The target is a lipid-binding protein from a Flavobacteriaceae bacterium.

Target sequence: MQVPFFHIRKTSILILAMLFSFNGHAQENWRLKKDRNGVKIYSRDYPNSKFKEYKAIMVVKTSLQEVKAIVLDADNLKNWNYKTSKSKLVKKIDENKFIFYLFNDMPWPVLNRDHVSDVAVTYPNDKSIRINISPNNDILPENKGTVRITNFKGFWLLEETSKGISITHQLFGDPEGGVPAWLVNSQLVKSPYTSFNNLKDLLENKDD

Starting nanobody, numbered sequentially along the chain: EVQLVESGGGLVQAGGSLRLSCVASGISLEDYFLAWYRQPPGNERDWVATIYDDKSLLADSVKGRFTVSRDNAKNTLYLQMNSLEPEDTATYYCWDDDDKIWGQGTLVTVSS

The predicted pose of the binder on its target:
Amino acid sequence: MQVPFFHIRKTSILILAMLFSFNGHAQENWRLKKDRNGVKIYSRDYPNSKFKEYKAIMVVKTSLQEVKAIVLDADNLKNWNYKTSKSKLVKKIDENKFIFYLFNDMPWPVLNRDHVSDVAVTYPNDKSIRINISPNNDILPENKGTVRITNFKGFWLLEETSKGISITHQLFGDPEGGVPAWLVNSQLVKSPYTSFNNLKDLLENKDD
Amino acid sequence: EVQLVESGGGLVQAGGSLRLSCVASGISLEDYFLAWYRQPPGNERDWVATIYDDKSLLADSVKGRFTVSRDNAKNTLYLQMNSLEPEDTATYYCWDDDDKIWGQGTLVTVSS
């Protein structure tokens, strides 16, 4: 017996909410922070938080399936994602639903962070893939000496264009206590910019 | 290959000052998290300061006495140490937090 992902009410609500948010309204309050090497990084305020949200965008000449494969390869995220020293697939629920674990290095004296994510793949149309990221705060115990991040939300959006695949990553995360705001905000650009350049290198070398 | 080379250590009287330098090669330090650590004789390596861009964090034991800075044109990280005390005696190391690279260290001895 199996329960297909489509009939889960939670998934339907997420898909509907995302469709409303793209109505051209979502770009209005983004500030461009970096535009270099084909990678654009934006930030914006997040409601009821002193921490900001980022959006990273680039276009790479590749395929939707190549980008999807690399982004969903949990065990290898540590090889290209900024300051990620551990990454693993905790569970594959079905072809479109996963649970990931990531461990992020922080500069001393800030304690390292980890998080556990529900990762859900949807197909808004035949030329796009959306990969939603939300907290799974129930499946794994916390690790001593590490701060578990429990309040975060994001997605990847992969879209075919005439110039290649447009890759968008948007993420908000509350790093939890004990972190100077300037340290978190300084990483808001450096983290996605570094990760996107590494991802671009992987995708471009794979095409050859 | 990334290399970090510290200099400016030496013998100094209590109450004196020293300026340590850490020169990088193989990378530009402009967009890096950099730090100073120190290892007192017979002890573990202790964190002293972290810097990114124009912002820094200092250990409580050195606040008000030490300042960390950098010169991107010279690809150099600095540690200005004032009002030195005998307990500041240690080998001082530069740390590149992004590449996880240590320098070789420079010895500072503070005599009473």
């Amino acid at each position: 017996m199996q329960v297909p992902f489509f009939h889960i009410r939670k998934t339907s609500i997420l898909i509907l909410a995302m469709l409303f948010s793209f109505n051209g309204h979502a770009q209005e309050n983004w500030r461009l922070k970096k535009d270099r090497n084909g990678v654009k990084i934006y930030s914006r305020d997040y409601p009821n938080s002193k921490f900001k949200e980022y959006k990273a965008i680039m276009v790479v000449k590749t395929s939707l399936q190549e980008v999807k494969a690399i982004v969903l390869d949990a065990d290898n995220l540590k090889n290209w994602n900024y300051k990620t020293s551990k990454s693993k697939l905790v569970k594959k629920i079905d072809e479109n639903k996963f649970i990931f674990y990531l461990f992020n290095d922080m500069p001393w004296p800030v304690l390292n962070r980890d998080h556990v994510s529900d990762v859900a793949v949807t197909y808004p149309n035949d030329k796009s893939i959306r990969i939603n990221i939300s907290p799974n705060n129930d499946i794994l115990p916390e690790n001593k000496g590490t701060v578990r991040i429990t309040n975060f939300k994001g997605f990847w959006l992969l879209e075919e264009t005439s110039k290649g695949i447009s890759i968008t990553h948007q993420l908000f995360g509350d790093p939890e206590g004990g972190v100077p705001a300037w340290l978190v905000n300084s990483q808001l650009v450096k983290s996605p910019y570094t990760s996107f350049n590494n991802l671009k290198d992987l995708l471009e070398n794979k095409d050859d | 290959e990334v290399q970090l080379v510290e200099s400016g250590g030496g013998l100094v009287q209590a109450g004196g000052s020293l300026r340590l330098s850490c020169v990088a090669s193989g990378i530009s330090l402009e967009d890096y998290f950099l730090a100073w650590y120190r290892q007192p004789p017979g002890n573990e390596r202790d964190w002293v300061a972290t810097i990114y861009d124009d912002k820094s964090l200092l250990a409580d034991s050195v606040k008000g006495r030490f300042t960390v800075s950098r010169d991107n044109a010279k690809n150099t990280l600095y540690l200005q140490m004032n009002s030195l005390e005998p307990e500041d005696t240690a080998t001082y190391y530069c740390w590149d937090d992004d590449d996880k690279i240590w320098g070789q260290g420079t010895l500072v001895t503070v005599s009473s």

Every structure and outcome here comes from computational prediction, with nothing measured at the bench.

The first round makes two mutations in the binder's CDR2, Tyr52 to Asn and Leu57 to Ser. Tyr52 rests against the target's Ser186 and Lys190, and Leu57 against its Pro180 and Trp182. The thing to know about this pair is that it greatly weakens the predicted interaction. No reliable pose emerges. Both mutations remove nonpolar surface, but their effects cannot be separated, and the starting sequence remains the working design.

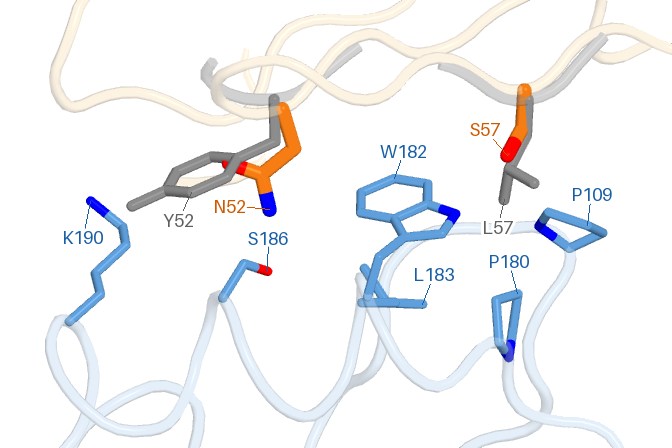
Tyr52 to Asn and Leu57 to Ser laid onto the earlier pose near Pro180, Trp182, Ser186 and Lys190, with old side chains gray, new ones orange and target residues blue. Throughout, dashed lines are the polar contacts of just the one model drawn; only those that persist from model to model count as bonds in the text.

Next, Tyr52 to Ser alone removes the ring lying on Ser186 and Lys190. In this binder, the mutation leaves predicted binding about the same. The serine hydrogen-bonds to the target's Ser186 and Gln187, and binder Asp53 meets Ser186, while binder Thr50 loses its hydrogen bond to the target's Trp108 backbone. The gains and losses may simply cancel, and the working design keeps its tyrosine.

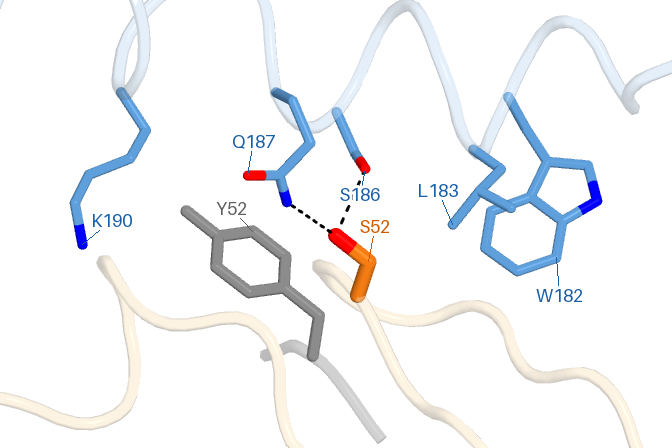
Tyr52 to Ser beside the target's Ser186, Gln187 and Lys190.

Phe33 to Tyr adds a hydroxyl to a CDR1 ring that touches the target's Pro107, Leu183, Gln187 and Lys190. The variant shows a predicted gain in affinity and becomes the working design. The ring stays on Pro107 and Leu183 and now hydrogen-bonds to Ser186. Elsewhere, binder Tyr52 reaches Trp182, and binder Lys100 forms a salt bridge with the target's Asp105. Tyrosine probably suits a site where a greasy patch borders a polar side chain.

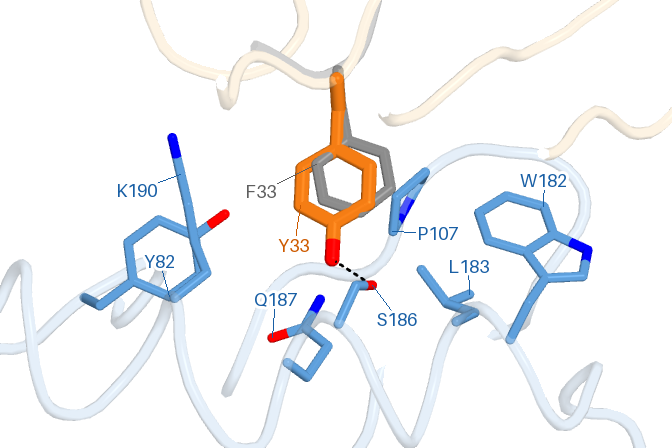
Phe33 to Tyr among the target's Pro107, Leu183, Ser186, Gln187 and Lys190.

Tyr52 to Asn now comes on its own, replacing a ring that contacts the target's Trp182, Ser186 and Lys190. Modelled engagement falls far below that of the working design, with no dependable pose. Lost bulk is an incomplete explanation, since serine was tolerated, albeit beside Phe33. Perhaps the amide can reproduce neither the ring's packing nor serine's hydrogen bonds.

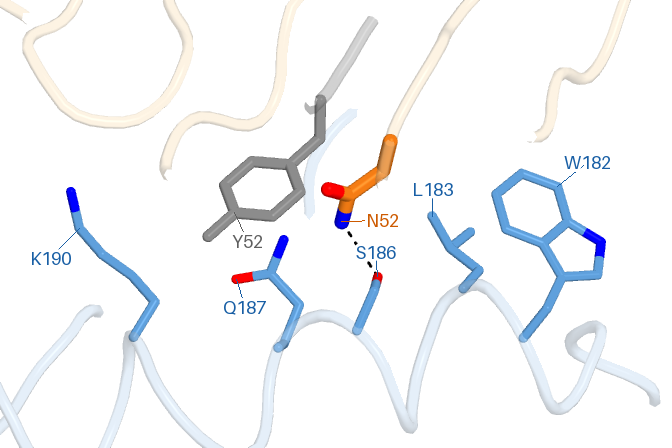
Tyr52 to Asn near the target's Trp182, Ser186 and Lys190.

The following round combines Asp31 to Trp in CDR1 with Asp97 to Phe in CDR3. Asp31 pairs with the target's Lys34 and bonds through its backbone to Lys190. Asp97 holds the target's Lys83 by a salt bridge and a backbone hydrogen bond, and touches Pro107. Predicted binding deteriorates sharply, and the complex cannot be placed with confidence. Losing acids that face lysines could be responsible, as could the added bulk, and neither mutation can be singled out.

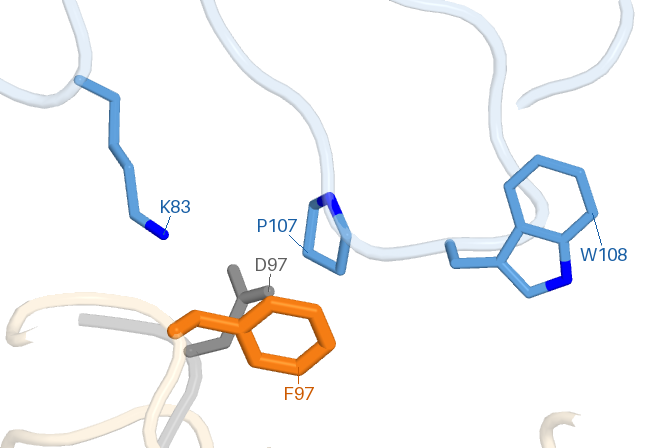
Asp97 to Phe laid onto the earlier pose, with the target's Lys83, Pro107 and Trp108.

Asp97 to Ser changes only the residue facing Lys83 and Pro107. This too greatly weakens the predicted interaction and yields no trustworthy pose. Serine presumably gives up the salt bridge while offering too little surface to replace it, so Asp97 stays.

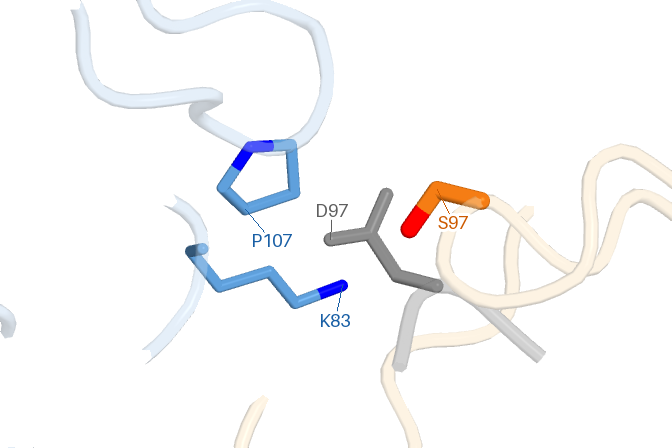
Asp97 to Ser near the target's Lys83 and Pro107.

Tyr52 to Asn is then paired with Ser56 to Thr. The tyrosine lies on Trp182, Ser186 and Lys190, whereas the serine only grazes Trp182. In this binder, the pair severely reduces predicted binding, again without a settled pose. Asn52 did as much alone, so all we learn of Thr56 is that it offers no rescue.

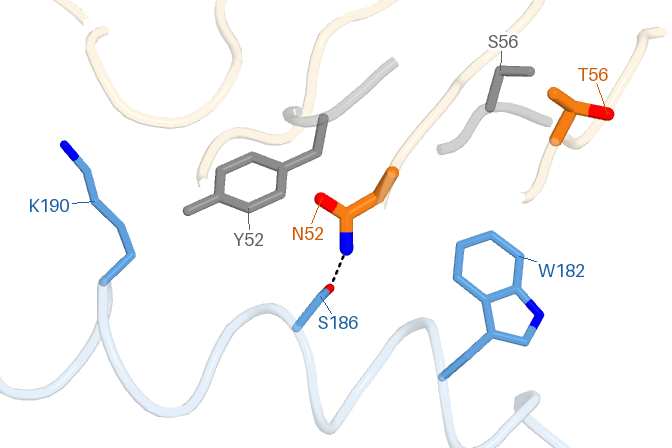
Tyr52 to Asn and Ser56 to Thr, with the target's Trp182, Ser186 and Lys190.

Tyr33 to Leu puts an aliphatic side chain where the tyrosine covers Pro107 and Leu183 and bonds to Ser186. The variant shows a loss of predicted affinity and is set aside. Leucine keeps the nonpolar contacts but cannot make the hydrogen bond. Binder Asp98 gains packing against Lys190, while the Asp31 salt bridge to Lys34 and the Thr50 bond to Trp108 disappear. Hydrophobicity alone seems insufficient here.

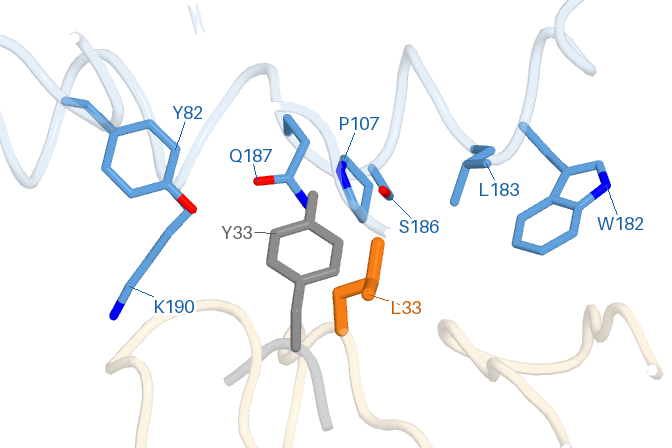
Tyr33 to Leu beside the target's Pro107, Leu183 and Ser186.

Asp97 to Trp replaces the acid that pairs with Lys83 and touches Pro107. Modelled engagement improves, and this becomes the working design. Trp97 keeps the backbone bond to Lys83 and spreads across the target's Lys83, Asp105, Met106 and Pro107. Binder Tyr33 gains contact with Lys190. Binder Asp98 gains a backbone bond to Lys83 but loses its bond to the target's Tyr82, and Asp31 lets go of Lys34.

The indole's broad surface apparently more than repays the lost salt bridge, which serine could not do. The earlier phenylalanine variant may have suffered from its smaller ring or from the accompanying Trp31.

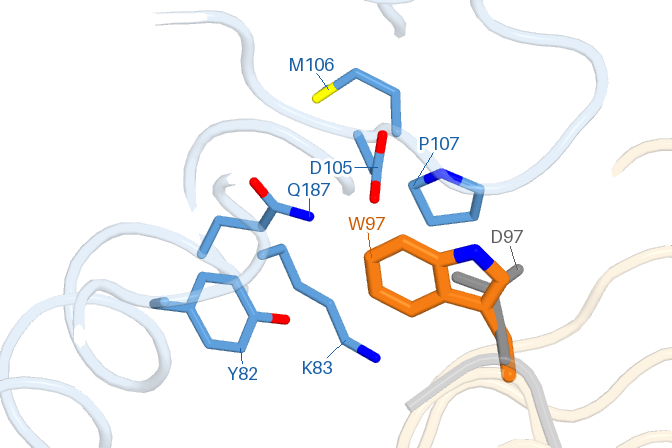
Asp97 to Trp along the target's Lys83, Asp105, Met106 and Pro107.

Next door, Asp98 to Glu lengthens an acid that has a salt bridge to Lys190 and a backbone bond to Lys83. Predicted binding remains comparable. Glutamate preserves both and adds a hydrogen bond to Tyr82, while binder Asp31 forms a salt bridge with Lys190. A flexible lysine can probably accommodate either length of acid, and the working design retains Asp98.

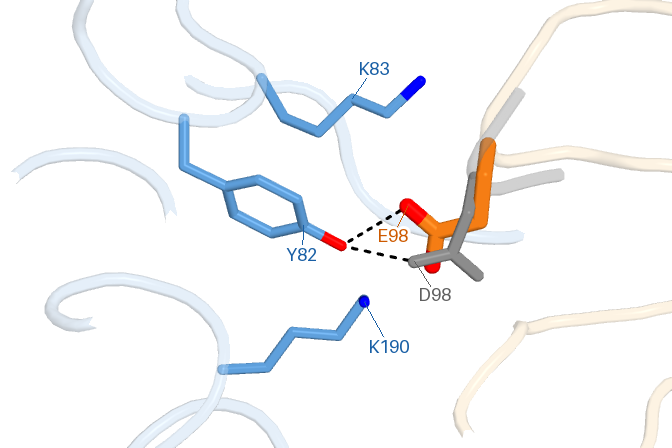
Asp98 to Glu with the target's Tyr82, Lys83 and Lys190.

Back in CDR2, Lys55 to Asn comes with Leu57 to Ile. The lysine leans on the target's Trp182, and the leucine sits among Pro109, Pro180 and Trp182. Together they strengthen the predicted interaction, and both enter the working design. Each new residue touches the same partners as before, so the contacts do not explain the gain, and neither mutation can take the credit alone.

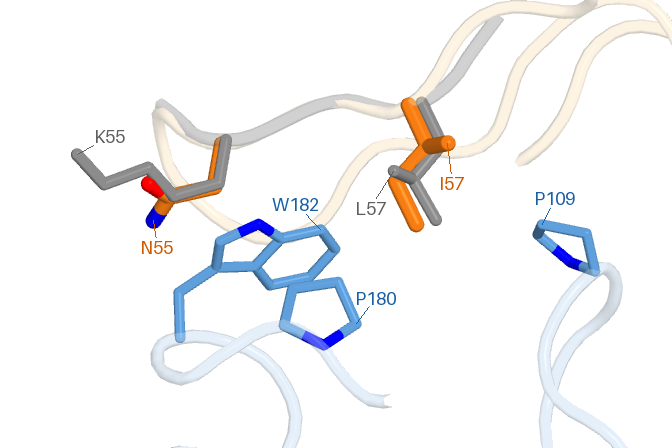
Lys55 to Asn and Leu57 to Ile against the target's Pro109, Pro180 and Trp182.

Ser28 to Thr alters a CDR1 residue with no persistent target contact. In this binder, it makes no appreciable difference to predicted binding and is not kept. The threonine also stays clear of the target, which likely explains the result, although Asp98 regains its bond to Tyr82.

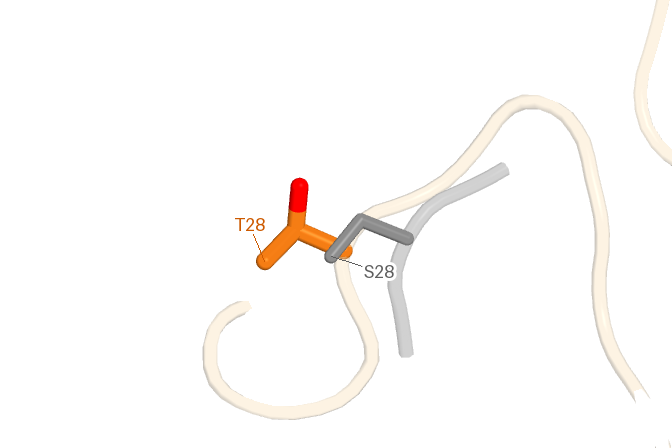
Ser28 to Thr, with no target residue near enough to draw.

Ile57 to Trp enlarges the side chain nestled among Pro109, Pro180 and Trp182. The variant suffers a large loss of predicted affinity, and Ile57 stays. The tryptophan touches all the same residues and reaches the target's Val110 too, so the contacts alone do not account for the drop. The site may be too tight to seat an indole comfortably.

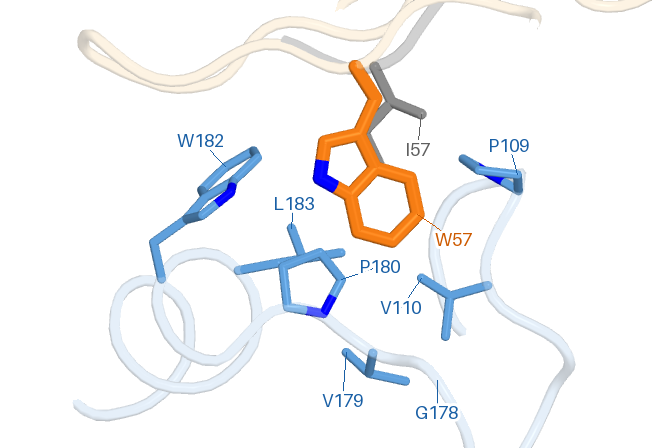
Ile57 to Trp near the target's Pro109, Val110, Pro180 and Trp182.

Asp31 to Gly strips the side chain from a residue that now holds Lys190 only through its backbone. Modelled engagement is comparable to the working design, which is left unchanged. Glycine makes the same backbone bond, though Ile57 slips off Pro180. The acid at this position appears dispensable in this design.

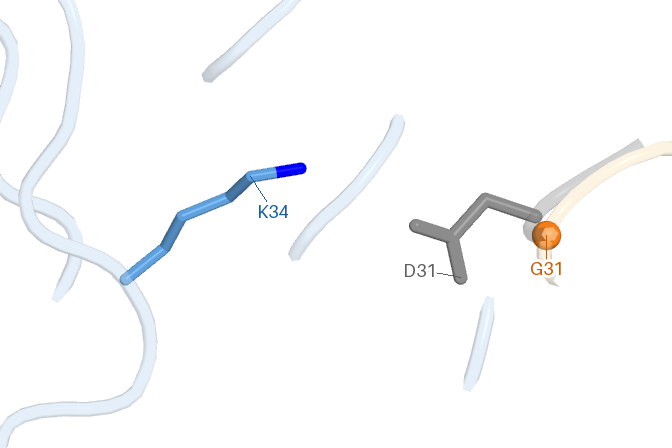
Asp31 to Gly with the target's Lys34.

Ser56 to Asn is then combined with Ile57 to Val. The serine just brushes Trp182, while the isoleucine contacts Pro109, Pro180 and Trp182. Predicted binding deteriorates, and the pair is dropped. Asn56 remains marginal to the interface, and Val57 no longer reaches Pro180. The shorter side chain is a plausible cause, but it is not tested alone, and the previous round lost that contact at no clear cost.

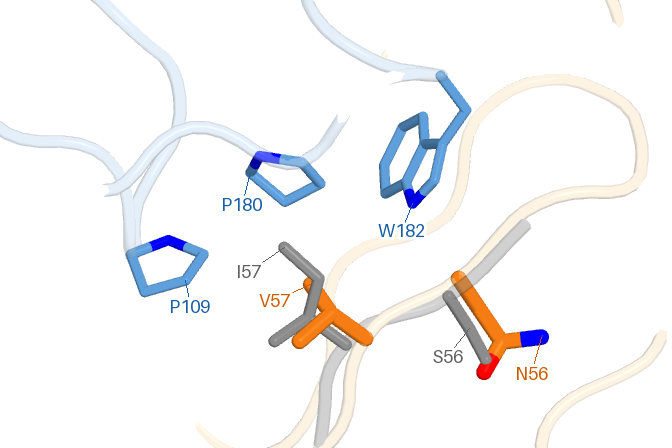
Ser56 to Asn and Ile57 to Val beside the target's Pro109, Pro180 and Trp182.

Tyr33 to Trp replaces a residue that by now lies on Pro107, Leu183 and Lys190 and hydrogen-bonds to Ser186 and Gln187. The mutation weakens the predicted interaction, so the tyrosine stays. The indole contacts Pro107, Trp182, Leu183, Ser186 and Gln187 but makes neither hydrogen bond. Binder Tyr52 loses Trp182, while Asp98 picks up Tyr82. As with phenylalanine and leucine, the missing hydroxyl seems to matter.

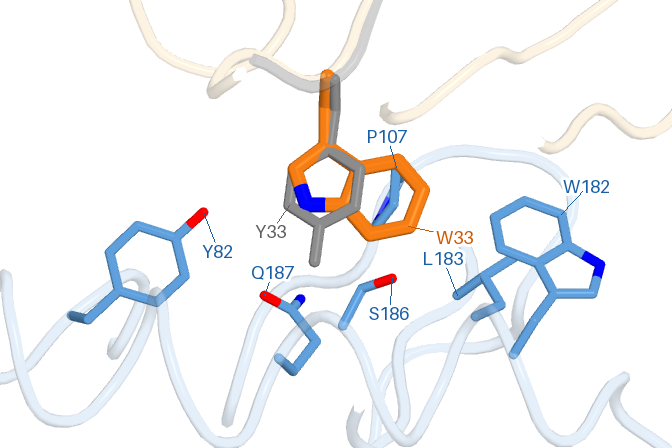
Tyr33 to Trp, with the old binder laid onto the new pose, among the target's Pro107, Trp182, Leu183, Ser186 and Gln187.

Asp98 to Asn neutralizes the residue that pairs with Lys190 and bonds through its backbone to Lys83. In this binder, that sharply reduces predicted binding, and Asp98 is retained. The backbone bond survives, but the salt bridge is gone. Asparagine is nearly the same shape and glutamate was tolerated, which points strongly to the negative charge as the requirement.

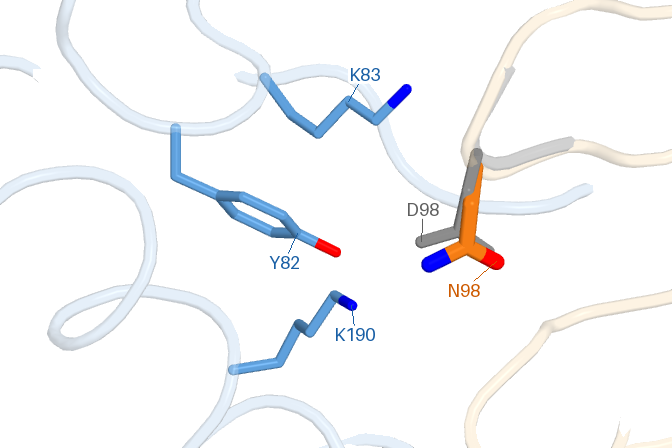
Asp98 to Asn with the target's Tyr82, Lys83 and Lys190.

Asn55 to Gly removes a side chain resting on Trp182. The variant shows a large loss of predicted affinity and is not kept. Glycine hardly meets Trp182, and its neighbours rearrange. Binder Tyr33 and Tyr52 both lose Ser186, the former gaining Tyr82 and the latter Pro107 and Leu183, while Ile57 leaves Pro180. A side chain here, whether lysine or asparagine, may help keep CDR2 seated, and glycine may also loosen the loop.

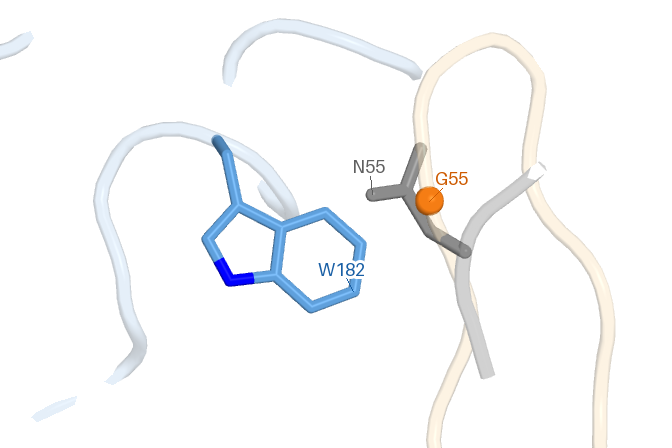
Asn55 to Gly beside the target's Trp182.

The best design overall carries Phe33 to Tyr, Lys55 to Asn, Leu57 to Ile and Asp97 to Trp. It is predicted to bind far better than the starting nanobody, with moderate confidence in the modelled interface.

Final sequence: EVQLVESGGGLVQAGGSLRLSCVASGISLEDYYLAWYRQPPGNERDWVATIYDDNSILADSVKGRFTVSRDNAKNTLYLQMNSLEPEDTATYYCWDWDDKIWGQGTLVTVSS

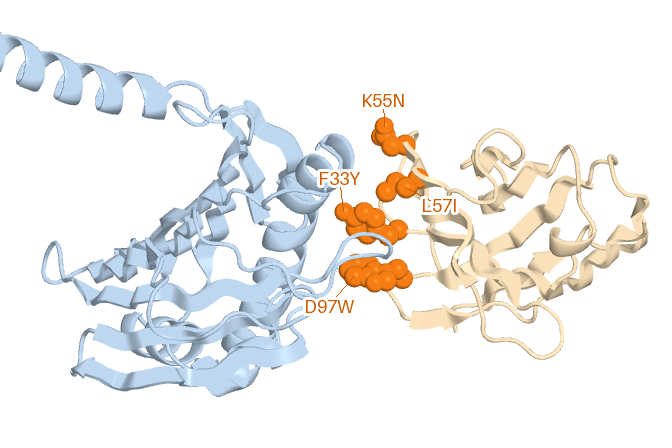
The whole final complex, with the target pale blue, the binder pale orange and side chains that differ from the start as orange spheres.

The predictions favor a binder that spans the target's helix from Trp182 to Lys190 and the loops around Lys83 and Pro107. At binder position 33 they prefer tyrosine, with a ring for Pro107 and Leu183 and a hydroxyl for Ser186 and Gln187. At 97 they prefer tryptophan, lying along Lys83 and Asp105 to Pro107, and at 98 an acid of either length for Lys190. Around the target's Trp182 and nearby prolines, they favor a medium aliphatic residue at 57 with a side chain at 55, Ile and Asn being the best pair tried. Tyr52 is retained against the helix, although serine was tolerated early on. Binder Trp47 on Trp108 and Pro109, and Thr50 on the Trp108 backbone, complete the interface but were never varied.

The models tolerate Thr28 and Gly31. They disfavor leucine or tryptophan at 33, asparagine at 52, glycine at 55, tryptophan at 57, serine at 97 and loss of the charge at 98.